Interviewer: The target is a SWIM-type domain-containing protein from Sistotremastrum, possibly a single domain of it: MEPAVYQLLNTALATHPGKELDDEHVQTLRAFVSDNVLLAAFDIVDKSFVNKLNLPGGRSMFEVQGATSAYIVTLGIESLSPCPASCTCPSFIHSTLSTGPTVMCKHILAVLIAQSMSRLTEKGLDLDELCALLKDHL

The starting nanobody, numbered sequentially, is: EVQLQESGGGLVQAGGSLRLSCAASGSISGAFGMGWYRQAPGKQREVVAVIYGSDIPLYVDSVKGRFTISRDNAKNTVYLQMNSLKPEDTAVYYCNVRYPGPGGGDEWGKGTLVTVSS

The two are predicted to dock like this:
Amino acid sequence: MEPAVYQLLNTALATHPGKELDDEHVQTLRAFVSDNVLLAAFDIVDKSFVNKLNLPGGRSMFEVQGATSAYIVTLGIESLSPCPASCTCPSFIHSTLSTGPTVMCKHILAVLIAQSMSRLTEKGLDLDELCALLKDHL
Amino acid sequence: EVQLQESGGGLVQAGGSLRLSCAASGSISGAFGMGWYRQAPGKQREVVAVIYGSDIPLYVDSVKGRFTISRDNAKNTVYLQMNSLKPEDTAVYYCNVRYPGPGGGDEWGKGTLVTVSS
């Protein structure tokens, strides 16, 4: 079941476009992630810390504000099956280096929840801004 | 719009219990989440327990099985029953109510101090 967690969560959240999660959705999410991860993700969303960055060429990335720095989340990375998503946070990076990209971090989960609830702040980046952003995360 | 007042904090010995209350000045029925956060000295504020939806309680692992969050809609009050307290539970506890939407009602109480002595 772990290899399918991303797909199951994404499917469950797709039935909730633009609305608050109901009790059934919260109970479904609890079956796949710990309360710690879920609470942290909700806190990120509630504080409006998720920004959608619209890139040149029509692609998107997500900026998730942390306490001291921001983290970059990318979705739809098909080469990273079974979790076609990545995050620049230490928890995800360490998991990827140790066991592969099967761990759902709070930042990826927060992006999925924010998308489902239409609680994203959007902004466009030009090429110079994108280069600066990527430089900060190397 | 809504003001929150915490009460019930204090000094207690390890293994003891406290019950925190958070009274709201107005209706909390439309809230997305309502719950408790805490801030220990020198640390960032962290979530403890939150009721999402109509009545789904979530807890951080460090308090699960020891703390119980509940609410009384008739009194517009949220409670946190804290059992089997440990010194690491020492913190200022804040009540929070959050409403849907970007920049929606994010209401915080002023906090109540809980000190757990060893």

Designer: Every structure and outcome here comes from computation, and no affinity is measured.

Interviewer: The first mutant combines F32Y in the binder's CDR1 with I56V in CDR2. What happens?

Designer: The starting design has no reliable pose, so neither old residue has contacts to report. The pair is predicted to stabilize the complex and becomes the baseline. Y32 lies against the target's E20, D46 and R119, hydrogen bonding to the last two, while V56 rests on helical D23, V26 and Q27. The added hydroxyl plausibly suits those charged partners, but either substitution could be responsible.

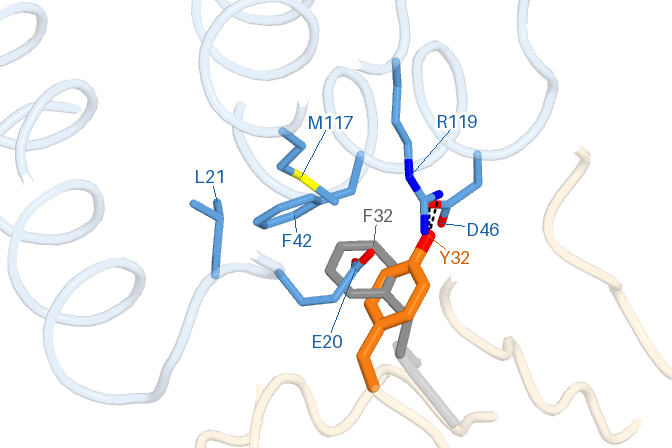
F32Y near the target's E20, D46 and R119, with the old side chain gray, the new one orange and target residues blue. Here and below, any dashes link polar atoms that lie close in one sampled model; a bond that most other predictions lack is treated as absent in the text.

Interviewer: What about Y52M in CDR2?

Designer: Y52 packs against the target's F42 and hydrogen bonds to D46. With methionine, predicted affinity is much lower and no dependable pose remains. The site probably wants both an aromatic ring and a hydroxyl, and methionine offers neither.

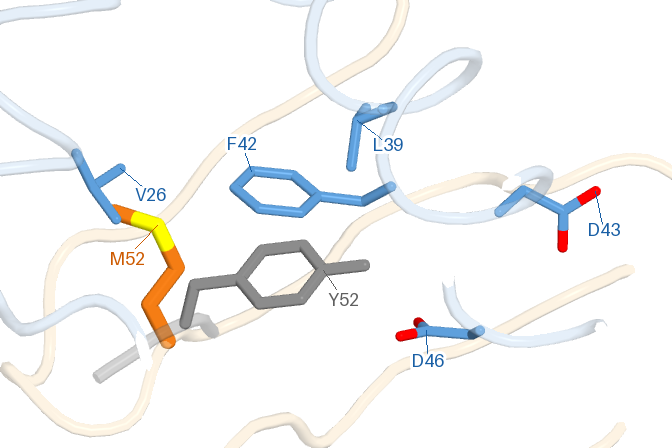
Y52M laid onto the earlier pose, near the target's F42 and D46.

Interviewer: And P100Y in CDR3?

Designer: P100 leans on the target's E20. The substitution is predicted to be tolerated, without gain, so proline stays. Tyrosine finds no lasting contact, and the binder loses Y32's hydrogen bond to R119 and L58's packing on V26. Those contacts appear dispensable here.

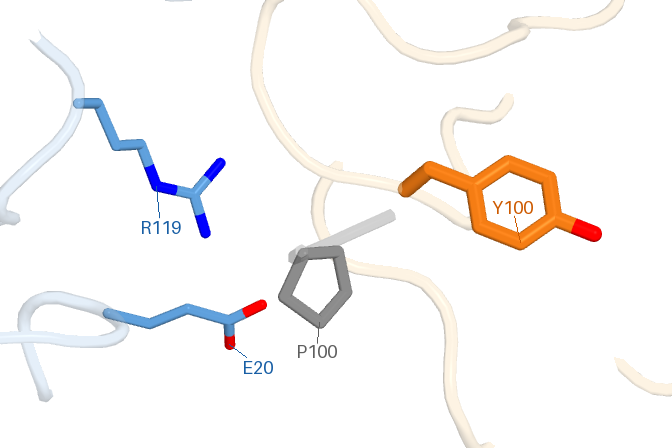
P100Y with the target's E20 and R119.

Interviewer: How does G53M fare together with R98M?

Designer: G53 in CDR2 grazes the target's L21 and D23, while R98 in CDR3 forms salt bridges with D43 and D46. The modelled interface deteriorates sharply, leaving no credible pose. Removing a positive charge beside two aspartates could explain it, as could crowding at the glycine.

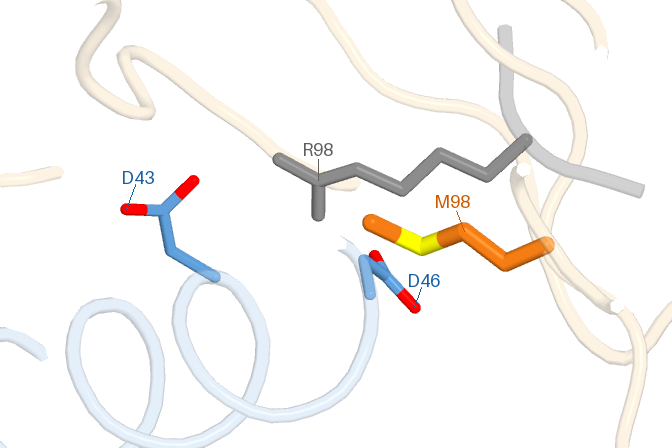
R98M with the target's D43 and D46.

Interviewer: What does P57D do in CDR2?

Designer: P57 hydrogen bonds through its backbone to the target's R30. Predicted affinity is essentially unchanged, and the baseline stands. Aspartate keeps that bond, which may explain the tolerance, although the binder's L58 and Y59 lose touch with the target's D35.

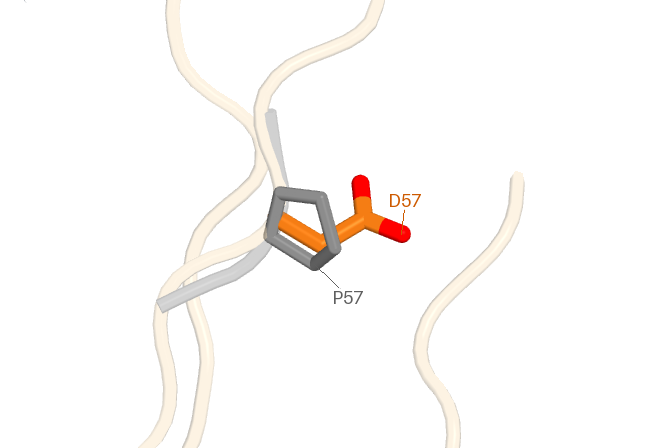
P57D, with no target residue close enough to be drawn.

Interviewer: And D55N, in the same loop?

Designer: D55 only brushes the target's D23. The modelled interface improves, making this the baseline. N55 gains a backbone hydrogen bond to D23, while P57 loses its bond to R30. Removing a negative charge probably lets the loop settle closer to that aspartate.

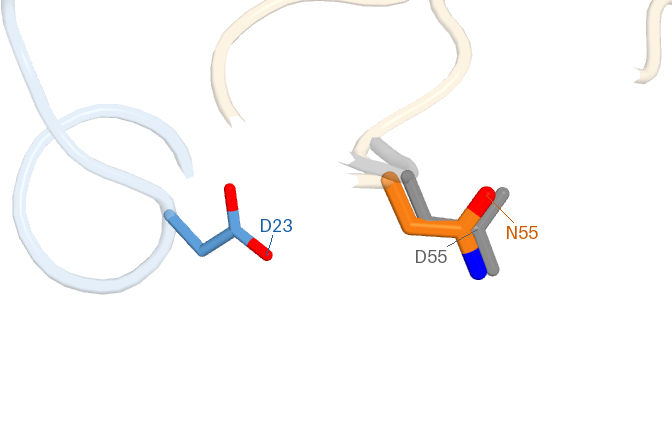
D55N beside the target's D23.

Interviewer: What comes of pairing V56L with R98Q?

Designer: V56 sits on the target's D23, V26 and Q27, and R98 now forms its salt bridge with D46 alone. The pair is predicted to destabilize the complex severely, and no trustworthy pose emerges. Leucine may be too large against the helix, or neutral glutamine may be a poor partner for D46. The effects cannot be separated.

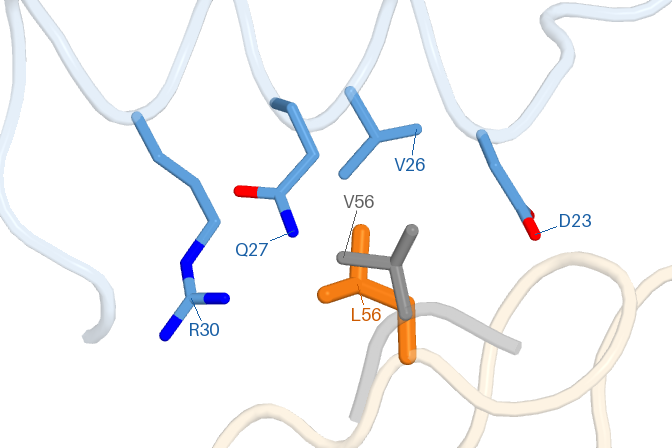
V56L with the target's D23, V26 and Q27.

Interviewer: Suppose R98K comes with S54R in CDR2?

Designer: R98 has that salt bridge to D46, and S54 hydrogen bonds to the target's D23 through both backbone and side chain. Predicted affinity is higher, and both substitutions enter the baseline. K98 preserves the salt bridge and packing, while R54 keeps only the backbone bond. No new contact explains the gain, though extra positive charge may suit this acidic surface.

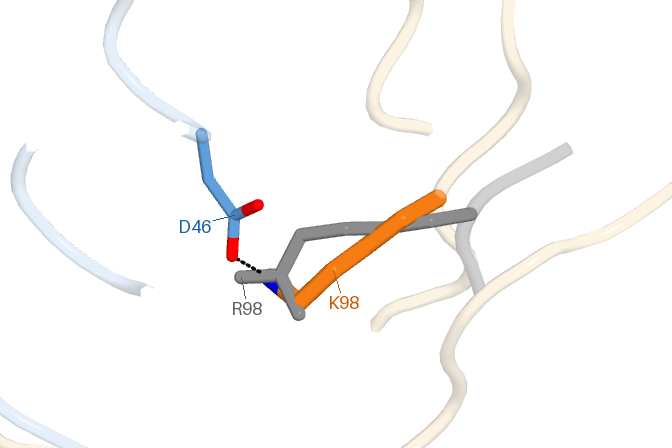
R98K beside the target's D46.

Interviewer: What about Y52D, G53E, R54E and Y59I together in CDR2?

Designer: Y52 touches the target's V26, F42 and D46, and G53 skims L21, D23 and V26. R54 and Y59 make backbone hydrogen bonds to D23 and D35, respectively. The combination is predicted to be highly damaging, with no convincing pose. New carboxylates near D23 and D46 would likely be repelled, and both aromatic rings are gone, so no single substitution can be blamed.

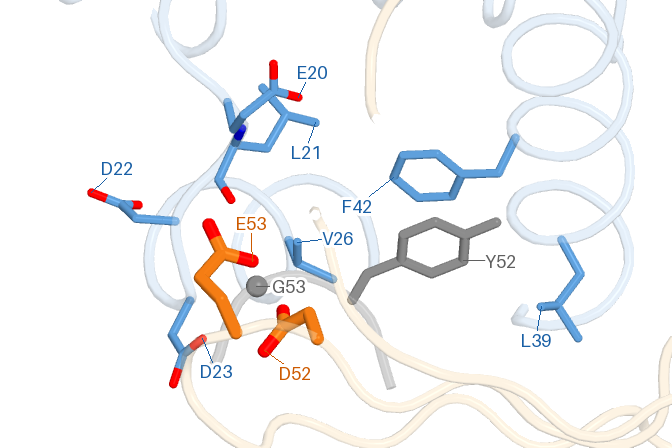
Y52D and G53E laid onto the earlier pose, near the target's L21, D23, V26 and F42.

Interviewer: And G53D with L58R?

Designer: G53 has those light contacts, while L58 in CDR2 nestles among the target's R30, D35, L38, L39 and F42. Predicted affinity falls steeply, and the pose becomes uncertain. Arginine would push a charge into a largely hydrophobic patch, and aspartate would approach the target's D23. Either could be costly.

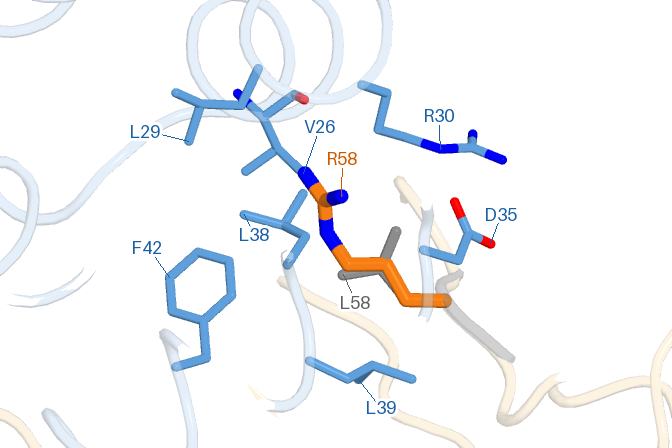
L58R laid onto the earlier pose, among the target's R30, D35, L38, L39 and F42.

Interviewer: How does L58I behave on its own?

Designer: It replaces the leucine in that same patch and is predicted to be neutral, so leucine remains. Isoleucine keeps the packing except on F42. The binder's Y59 loses its bond to D35, but its K64 also no longer sits near the like-charged R30. A similar hydrophobic side chain seems sufficient.

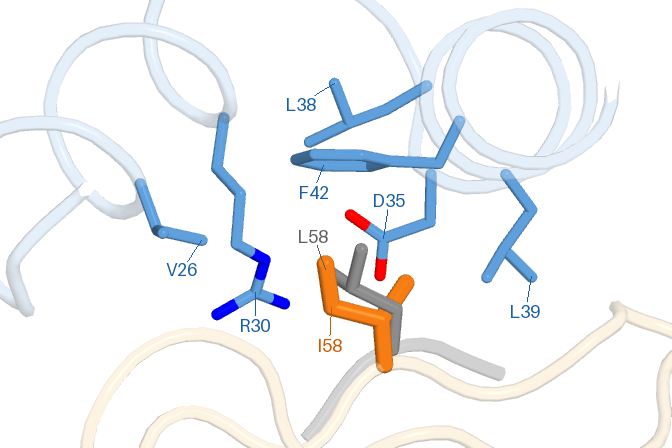
L58I with the target's R30, L38, L39 and F42.

Interviewer: What about Y59M alone?

Designer: Y59 makes the backbone hydrogen bond to the target's D35. Methionine is predicted to destabilize the complex. It only skirts N36 and L39, and the binder also loses V47's packing on L39, Y52's bond to D46 and D61's backbone bond to N36. The tyrosine may help position this edge of the binder.

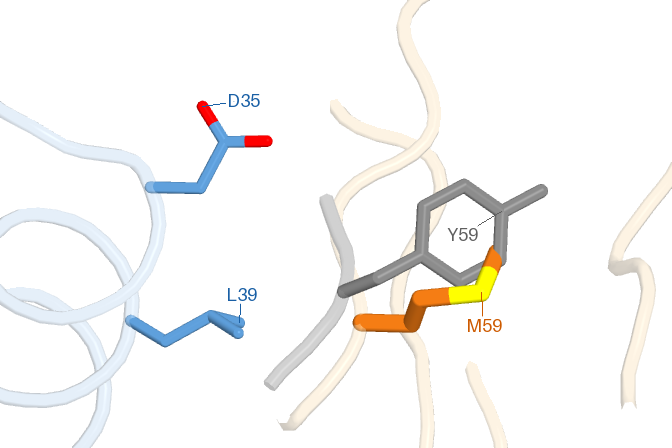
Y59M near the target's D35 and L39.

Interviewer: What happens in CDR3 with Y99P, G103L, G104E and G105P?

Designer: Y99 and G104 graze the target's R119, G103 grazes S48, and G105 has no stable contact. The set is predicted to be advantageous and becomes the baseline. L103 packs against R119 and L120, while P99 and E104 remain peripheral and P105 stays clear. The binder's P100 gains a backbone hydrogen bond to R119, Y32 packs on R119, and Y52 reaches L21. Added packing and a stiffer loop may both help, but no substitution is isolated.

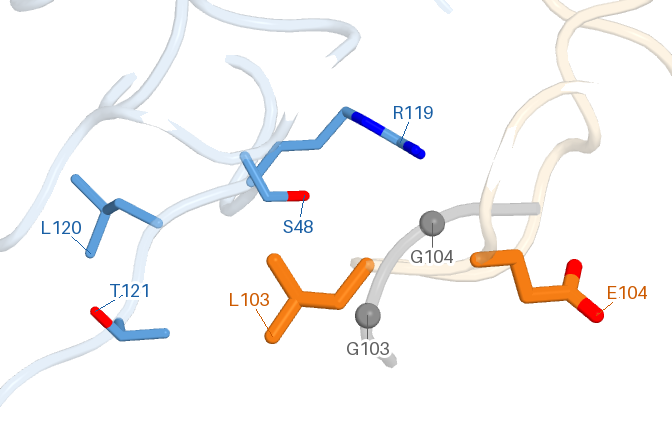
G103L and G104E near the target's S48, R119 and L120.

Interviewer: And Y32Q, V50L, R54I and L58M together?

Designer: Y32 hydrogen bonds to the target's D46 and packs on it, M117 and R119. V50 touches L39, R54 has its backbone bond to D23, and L58 fills the patch around L38. The modelled interface deteriorates greatly. L50, I54 and M58 retain the old contacts, with M58 adding V26, but Q32 touches only E20 and M117. The binder's Y52 also loses L21 and V26, and Y59 loses D35. Losing Y32's hold on D46 is a plausible cause, though any of these substitutions may contribute.

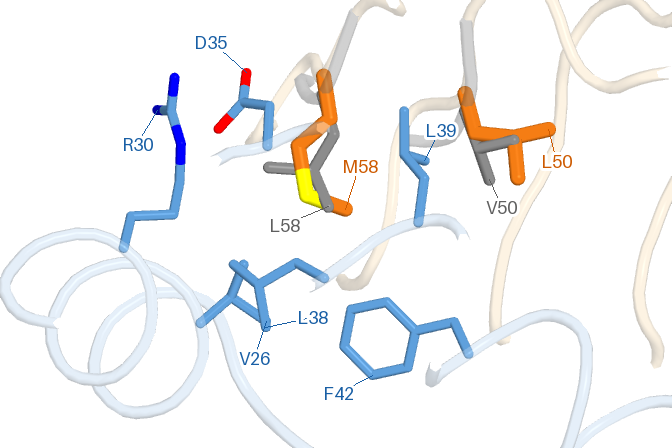
L58M and V50L with the target's V26, L38, L39 and F42.

Interviewer: What does Y52I do?

Designer: Y52 now packs on the target's L21, V26 and F42 and hydrogen bonds to D46. With isoleucine, predicted affinity is lower. It keeps V26 and F42 but loses L21 and the hydrogen bond. The binder's Y32 trades packing on D46 for E20, and L103 leaves L120. As with methionine, hydrophobicity alone seems unable to replace tyrosine's reach and hydroxyl.

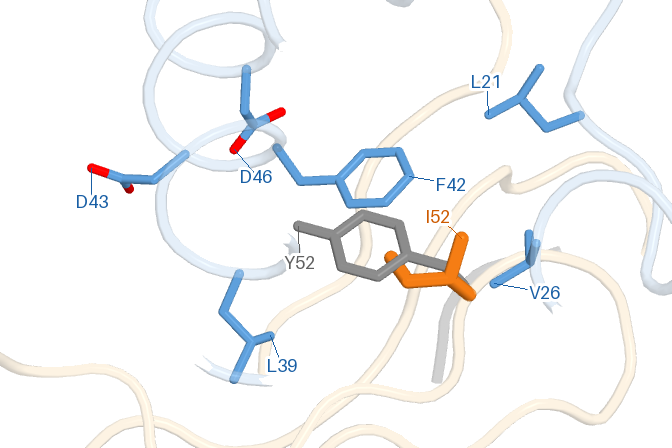
Y52I with the target's L21, V26, F42 and D46.

Interviewer: Which design comes out best overall?

Designer: The one carrying F32Y, S54R, D55N, I56V, R98K, Y99P, G103L, G104E and G105P. Its modelled interface is confident and far better than the starting design's. Its sequence is: EVQLQESGGGLVQAGGSLRLSCAASGSISGAYGMGWYRQAPGKQREVVAVIYGRNVPLYVDSVKGRFTISRDNAKNTVYLQMNSLKPEDTAVYYCNVKPPGPLEPDEWGKGTLVTVSS

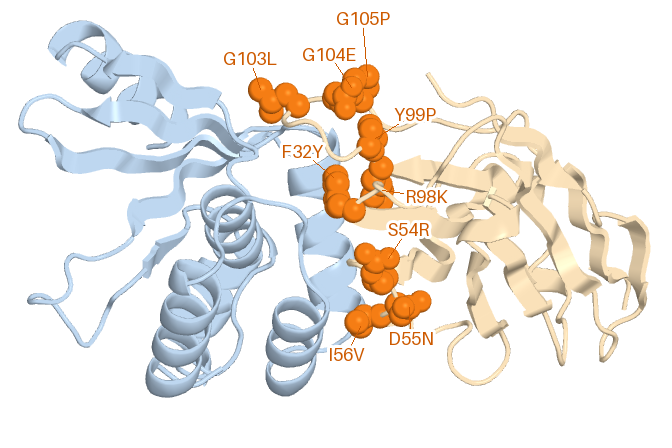
The final complex, with the target pale blue, the binder pale orange and side chains that differ from the start as orange spheres.

Interviewer: What does this target want from a binder?

Designer: The predictions favor surrounding the target's D46 with tyrosines at binder positions 32 and 52 and a positive side chain at 98. On its helices, they favor valine at 56 against V26, leucine or isoleucine at 58 against L38 and L39, tyrosine at 59, and neutral asparagine at 55 beside D23. A proline-rich CDR3 with L103 appears to suit R119 and L120.

They argue against replacing Y52 or Y59 with purely hydrophobic, nonaromatic residues. With less certainty, because these substitutions come in groups, they also disfavor acidic residues near the target's D23, enlarging the binder's G53, placing a charge at 58 and neutralizing position 98.